# Mutating a minibinder against Haliotis nucleoredoxin-like protein 2

The target was nucleoredoxin-like protein 2 from Haliotis, possibly just one domain of it.

Target sequence: MISIAKAAGCASEGLNRYAMESDKPESTPQPPPNPFKDCWLLTKEHFNTDKYVPDRASYALVSGEEVTKERVTAVYFSASWCPPCQKFTPLLKQMYEDLRNRNAPLQVIFISFDRTKEMMKEYFLNCHGDWLAVPYDDPLREQLANKFNINAIPKLVVLRPDGEVITMRGRKDVQDKGMICFRSWQSAASLADNVSLSRTFSETRGVSVTRMDGETDE

Starting binder sequence: SLSEEQQRFFDLIAAGDYEAAKEFADETAPRLIAEAADDDDEDSPVNKFIFILERFLDFYDEYKEAQRQ

Computed backbone of the complex, before any changes:
């Protein structure tokens, strides 16, 4: 099993392909509720200044607690070298833009598996939506990769505002259902259902829809 | 074959021959990435092996930096 922290261990025995899929149960009964509570996140605008210096960059960072408050957070594990990521990122971007235009309470936070800051920067700037990223040098990247046992990417882990997991299969949700998957995430997060997804259906069919309570089939 | 390449890489890791493993990964990962360009299944054998190789290359950079200090 390889993780960034585990790969640095000199005493680690060689990798076993099947061991990467072995479970190591998290036996801690009380993980931190919001993993972004005490962190600072990057926007694309931050990269345009080409500054990663923590002391100077703190002025351009956004509070993880503030930007995840009252929102569904989709944590996106990805890298520029990853062929399926290249196909999935545009789908996530389109969904995010559509939901943002409807004022949906969705946050997306990118966690990079790129090998360098420069690769992460280029990938984030050119291919991602206008969402957020964990700084490349922040240990939170490895901590979350380990917490969620990330052994394949792309991976989309969907969280409630309090940090509890709604689903580990957000990538599949987005690919299979597109924007409609957010209704299920929002319901599981106990957020108010004030996103008008039913207007899209009504506009295309000229039909009033009254049975959209919490189940979507697409 | 992919399973033979996986076994070779795993054997190098188990032997602790990180220099040979790095050389193998540098040659193999770009080729597999190009071959897998149309494979959108992150759980496919080729995409999982690409993941392993790239994670090793990231580890190798840290490993070499730690030896310099």
């Amino acid at each position: 099993m390889i993780s960034i922290a585990k790969a640095a261990g000199c005493a680690s025995e060689g990798l076993n392909r099947y061991a990467m899929e072995s479970d190591k149960p998290e036996s801690t009964p009380q993980p931190p509720p919001n993993p972004f509570k005490d962190c600072w996140l990057l926007t694309k605008e931050h990269f345009n200044t080409d500054k990663y210096v923590p002391d100077r960059a703190s002025y351009a960072l956004v509070s993880g607690e503030e930007v995840t408050k009252e929102r569904v957070t989709a944590v996106y594990f990805s890298a520029s070298w990853c062929p399926p990521c290249q196909k999935f990122t545009p789908l996530l971007k389109q969904m995010y833009e559509d939901l943002r235009n409807r004022n949906a309470p969705l946050q997306v936070i990118f966690i990079s598996f790129d090998r360098t800051k420069e690769m992460m920067k280029e990938y984030f700037l050119n291919c991602h939506g206008d969402w957020l990223a964990v700084p490349y040098d922040d240990p939170l990247r490895e901590q979350l990769a380990n917490k969620f046992n990330i052994n394949a990417i792309p991976k989309l882990v969907v969280l409630r505002p309090d940090g509890e997991v709604i689903t580990m299969r957000g990538r599949k949700d987005v690919q299979d259902k597109g924007m409609i998957c957010f209704r299920s995430w929002q319901s599981a997060a106990s957020l108010a259902d004030n996103v008008s997804l039913s207007r899209t259906f009504s506009e295309t069919r000229g039909v009033s829809v009254t049975r959209m309570d919490g189940e979507t089939d697409e | 074959s992919l399973s033979e390449e996986q076994q070779r890489f795993f054997d190098l890791i188990a032997a602790g021959d990180y220099e040979a493993a790095k050389e193998f990964a540098d040659e193999t990962a770009p080729r597999l990435i190009a071959e897998a360009a149309d494979d959108d299944d992150e759980d496919s054998p080729v995409n999982k092996f690409i993941f392993i190789l790239e994670r090793f290359l990231d580890f190798y950079d840290e490993y070499k930096e730690a030896q310099r200090q």

All structures and binding effects here are model predictions, and experiments might show something different.

## 1. I13L, I33Y and E62D

Binder Ile13 rested against target Gly14 and Leu15, Ile33 met target Trp81, and Glu62 had no lasting partner. Predicted binding by this candidate trailed that of the starting design, the current lead. Leu13 and Asp62 made no stable contact, Tyr33 lay against target Pro83, and binder Phe51 left Trp81. No single mutation could be blamed.

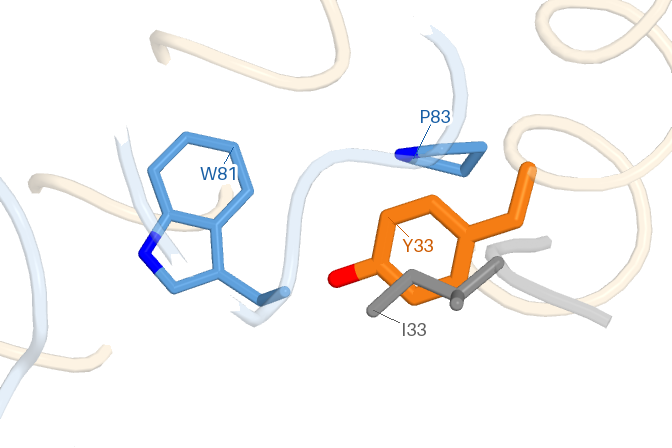
I33Y near target Trp81 and Pro83, with the old side chain gray, the new one orange and target residues blue. Each close-up shows one of several predicted models, with close polar atoms joined by dashes; some don't hold up in repeat predictions, and the text doesn't count them.

## 2. I13V

This mutation shortened binder Ile13, the neighbor of target Gly14 and Leu15. Carrying I13V, the modelled complex appeared as stable as the current lead's. Valine reached neither residue consistently, suggesting that those contacts contributed little.

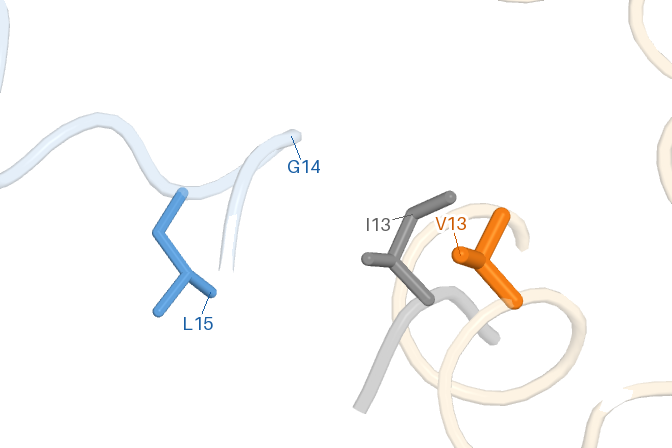
I13V with target Gly14 and Leu15.

## 3. I33L, F51V and F59E

Binder Ile33 touched target Trp81, while Phe51 nestled among target Trp81, Phe113, Asn151, Ala152 and Ile153. Phe59 had no regular contact. Given these mutations, the candidate was expected to fall far short of the current lead in binding. It could not be placed reliably on the target. Losing the Phe51 ring was a plausible cause, though the other changes may have contributed.

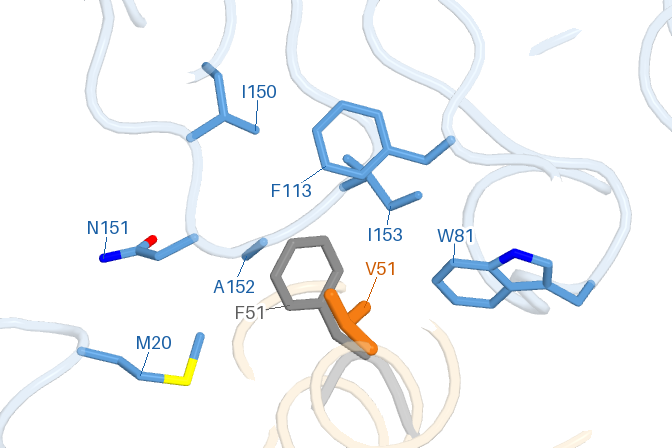
F51V laid onto the earlier design's pose, near target Trp81, Phe113 and Ile150 to Ile153.

## 4. A37V

Ala37, in a binder loop, only grazed target Pro83 and Lys87. The A37V candidate was predicted to bind about as strongly as the current lead. Valine grazed the same pair, so its extra bulk apparently found nothing to fill.

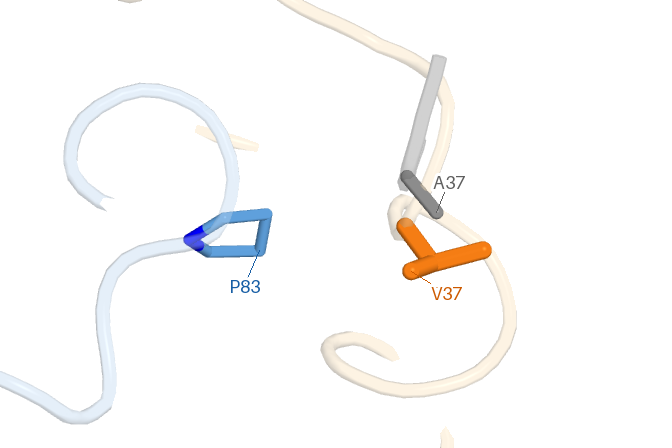
A37V beside target Pro83.

## 5. I33L, A36K and D40L

Binder Ile33 and Ala36 sat against target Trp81 and Pro83, respectively, and Asp40 brushed target Pro84 and Lys87. With these mutations applied, predicted binding weakened sharply. Leu33 met Pro83 and Leu40 met Pro84, but Lys36 found no partner. Adding a positive charge and removing a negative one near Lys87 may have hurt, though neither was tested alone.

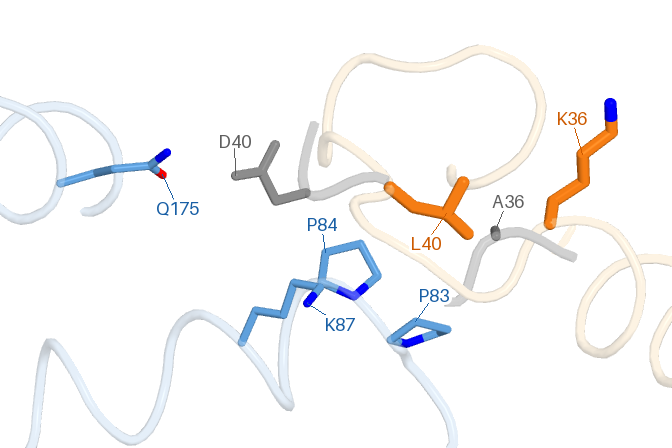
D40L and A36K with target Pro83, Pro84, Lys87 and Gln175.

## 6. I13L, Y18D and I52Y

Of these binder residues, only Ile13 had regular target contacts, with Gly14 and Leu15. Computed binding by the candidate fell far below that of the current lead. None of the new side chains engaged the target consistently, and binder Ala36 left target Pro83. The contacts did not explain so large a drop, but disturbed packing within the binder was one possibility.

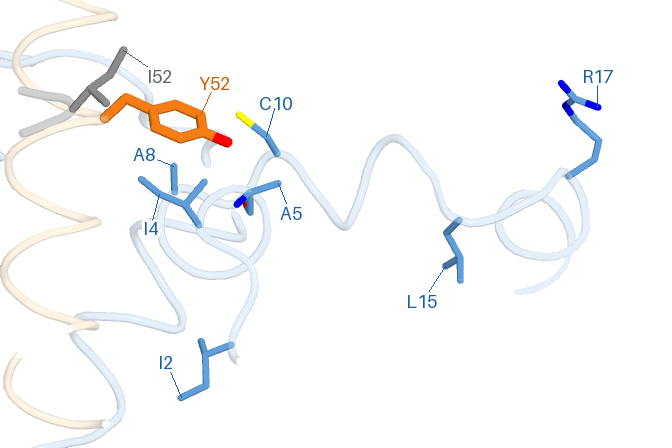
I52Y with target residues including Ile2, Ile4, Leu15 and Arg17.

## 7. E42L

Binder loop residue Glu42 lay along target Ala152, Ile153 and Pro154 and formed a salt bridge with target Arg171. Carrying E42L, the modelled complex appeared much less stable than the current lead's. Leucine touched target Pro84 and Arg171 but left the Ala152 to Pro154 stretch. Binder Asp43 took over the salt bridge without rescuing the candidate, suggesting that glutamate's placement mattered along with its charge.

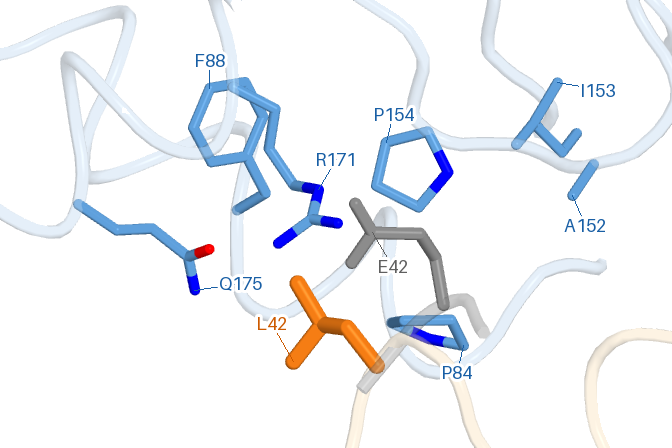
E42L with target Pro84, Ala152 to Pro154 and Arg171.

## 8. E54M

Glu54, on the binder's third helix, leaned on target Trp81 and paired with target Arg115. Given E54M, the candidate was expected to surpass the current lead in binding, and it became the new lead.

Met54 lay against both residues, while binder Asp58 picked up the salt bridge to Arg115. The pose shifted, bringing binder Phe51 to target Ile150 and moving Ile33 off Trp81. A flexible, nonpolar side chain probably suited the tryptophan ring and arginine's hydrocarbon stem better than a carboxylate did.

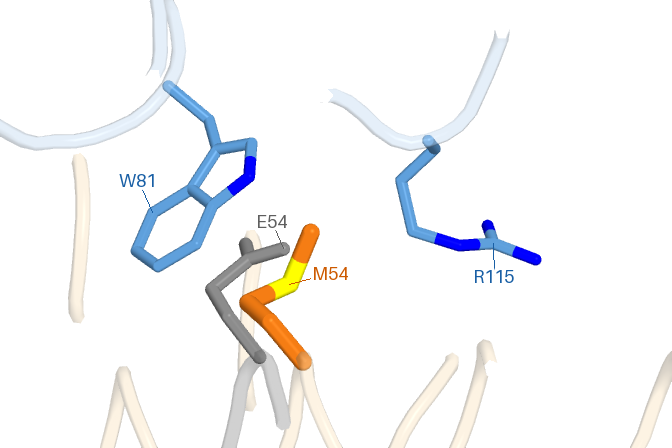
E54M with target Trp81 and Arg115.

## 9. D40Q, F51H and L57E

In the new lead, binder Asp40 touched target Lys87, Phe51 contacted target Phe113 and Ile150 through Ile153, and Leu57 met target Arg115. This candidate was predicted to bind far less strongly than the current lead. No trustworthy arrangement of the complex emerged. Polar histidine may have suited the largely hydrophobic Phe51 site poorly, but its effect was not isolated.

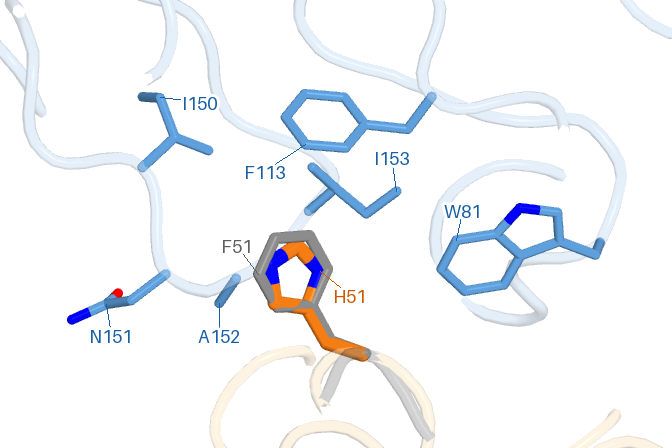
F51H laid onto the earlier design's pose, near target Trp81, Phe113 and Ile150 to Ile153.

## 10. D58E

Binder Asp58 formed a salt bridge with target Arg115. When D58E lengthened this side chain, predicted binding weakened. Glu58 instead hydrogen-bonded to target Tyr136 and paired with target Arg141, while binder Asp26 met Arg115. The shorter acid seemed to fit better in this background, although the contacts did not settle why.

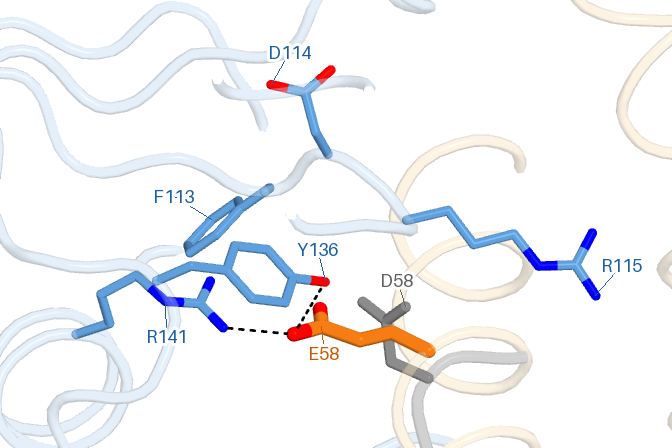
D58E with target Arg115, Tyr136 and Arg141.

## 11. N47M

Asn47, on the binder's third helix, touched target Pro84. Predicted binding by the N47M candidate resembled that of the current lead. Methionine covered target Pro83 as well, and binder Ile33 returned to target Trp81. Contacts with target Ala7 and Leu15 disappeared, perhaps offsetting those gains. The mutation was not kept at this stage.

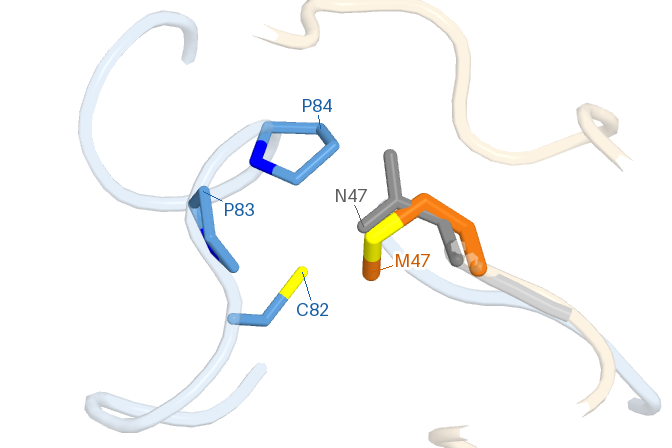
N47M with target Cys82, Pro83 and Pro84.

## 12. I13V

In the E54M background, binder Ile13 touched target Ala11. Carrying I13V, the modelled complex appeared about as stable as the current lead's. Valine again had no lasting partner, reinforcing the impression that this contact was dispensable.

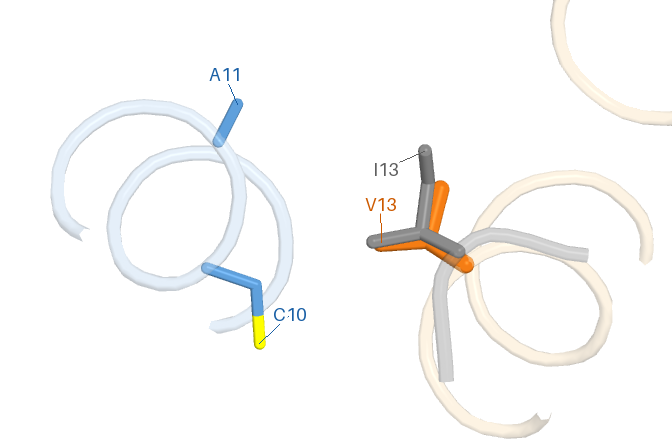
I13V with target Cys10 and Ala11.

## 13. D58E, E62K and Y63E

Binder Asp58 paired with target Arg115, while Glu62 and Tyr63 had no consistent target contacts. Given these mutations, the candidate was expected to roughly equal the current lead in binding.

Glu58 again reached target Tyr136 and Arg141, now close to the like-charged Glu142. Lys62 touched Tyr136 near the positive Arg141, and Glu63 met target Met1 and Ile4. Since D58E alone was unfavorable, the added pair apparently compensated, but the lead stayed unchanged.

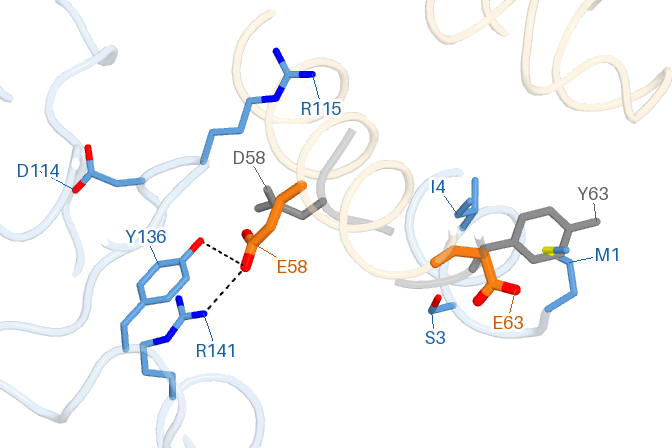
D58E and Y63E with target Met1, Ile4, Arg115, Tyr136 and Arg141.

## 14. D39E, N47M and K48L

Binder Asp39 skimmed target Pro83 and Pro84, Asn47 touched Pro84, and Lys48 had no regular partner. This candidate was predicted to bind more strongly than the current lead and replaced it, so these mutations joined E54M.

Met47 covered both prolines, Glu39 also brushed target Lys87, and Leu48 lightly met target Asn151 and Ala152. Binder Ile33 settled against target Trp81 and Pro83, and Asp38 gained a backbone hydrogen bond to Lys87. Broader nonpolar coverage may have helped, but N47M alone had been neutral, so the gain could only be credited to the set.

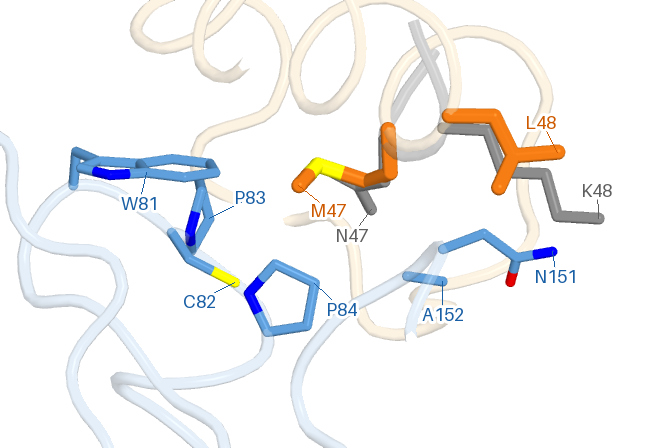
N47M and K48L with target Trp81 to Pro84, Asn151 and Ala152.

## 15. E39Q

Binder Glu39 made only glancing contact with target Pro83, Pro84 and Lys87. When E39Q removed its charge, predicted binding remained essentially unchanged. Glutamine skimmed the same residues, so the charge seemed unnecessary. The current lead kept Glu39.

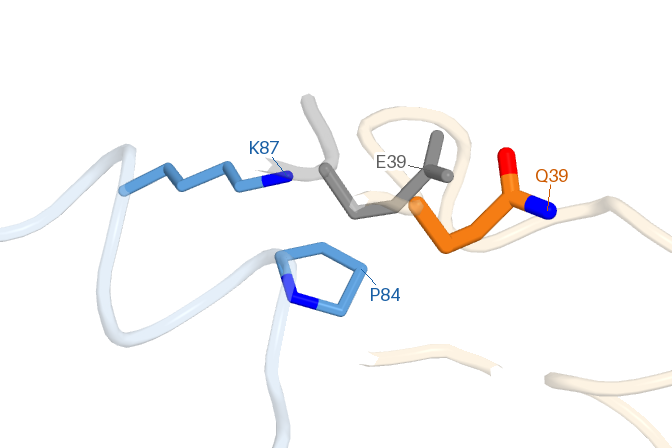
E39Q with target Pro84 and Lys87.

## 16. L57F

Binder Leu57 rested against target Arg115. Computed binding by the L57F candidate trailed that of the current lead. Phenylalanine still met Arg115, and the pose shifted. Aromatic rings can stack well with arginine, but this one may have been too bulky. The contacts offered no clear explanation.

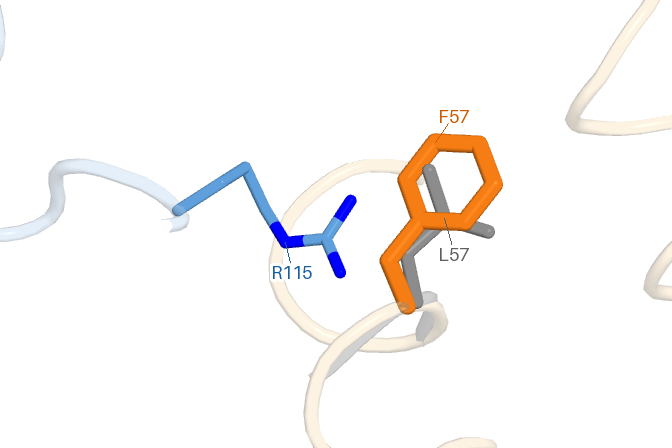
L57F beside target Arg115.

## 17. F51I

Binder Phe51 occupied the site lined by target Phe113 and Ile150 through Ile153. Carrying F51I, the modelled complex appeared far less stable than the current lead's. Isoleucine kept Phe113, Ala152 and Ile153 and touched target Trp81, but lost Ile150 and Asn151. Hydrophobicity alone seemed insufficient without the ring's reach and flat shape.

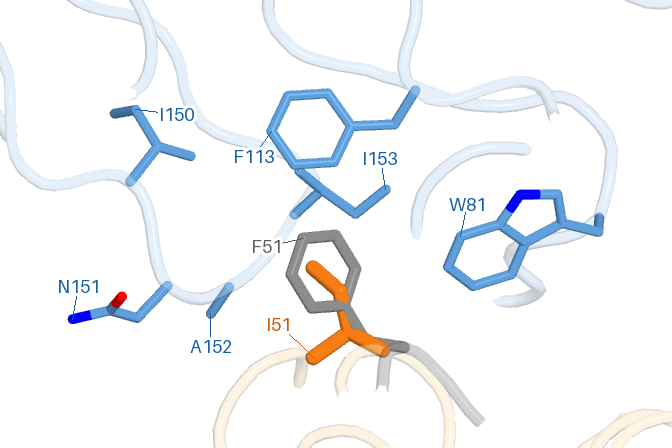
F51I with target Trp81, Phe113 and Ile150 to Ile153.

## 18. F51E

This mutation put an acid in place of the binder ring that contacted target Phe113 and Ile150 through Ile153. Given F51E, the candidate was expected to fall far short of the current lead in binding. Glu51 touched target Trp81 and Ala152 and hydrogen-bonded to the Ile153 backbone, while binder Arg55 lost its salt bridge with target Glu142. The hydrogen bond probably could not repay the cost of losing the ring and burying a charge.

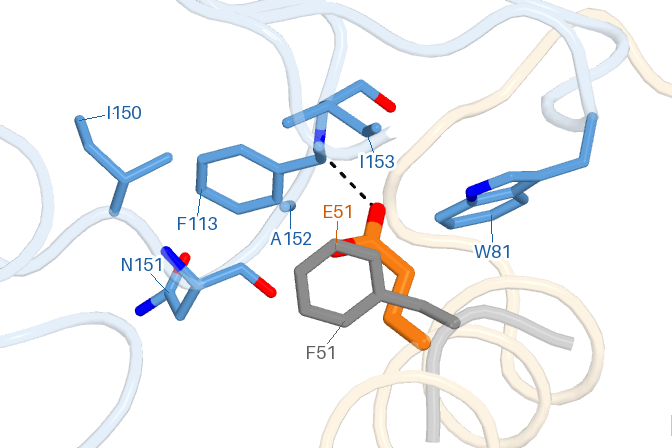
F51E with target Trp81, Phe113 and Ile150 to Ile153.

## The final design and what the target wants

Candidate 14, carrying D39E, N47M, K48L and E54M, was the best overall. It was predicted to bind better than the starting design, with a confidently modelled interface.

Final binder sequence: SLSEEQQRFFDLIAAGDYEAAKEFADETAPRLIAEAADEDDEDSPVMLFIFILMRFLDFYDEYKEAQRQ

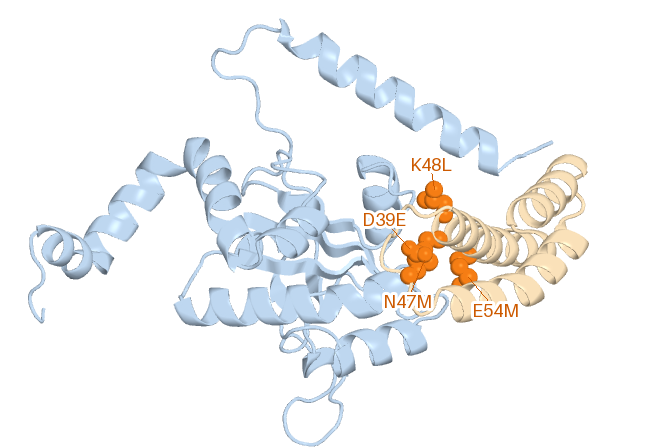
The final complex, with the target pale blue, the binder pale orange and side chains that differ from the start as orange spheres.

The predictions favored phenylalanine at binder position 51, against target Phe113 and Ile150 through Ile153. Every candidate that replaced it fared far worse. They also favored Glu42 beside target Pro154 and Arg171, Met54 across target Trp81 and Arg115, and Leu57 and Asp58 at Arg115.

Nonpolar binder residues Ile33, Met47 and Ile50 covered the target's Trp81, Pro83 and Pro84 patch, although Met47 was part of a gain only alongside Glu39 and Leu48. Around this core, binder Asp40, Arg55 and Asp61 paired with target Lys87, Glu142 and Arg115, respectively, but were never tested individually. Binder positions 13, 37 and 39 tolerated the conservative changes tried alone.

The predictions argued against smaller or polar residues at binder position 51, leucine at 42, phenylalanine at 57, and glutamate at 58 without compensating changes.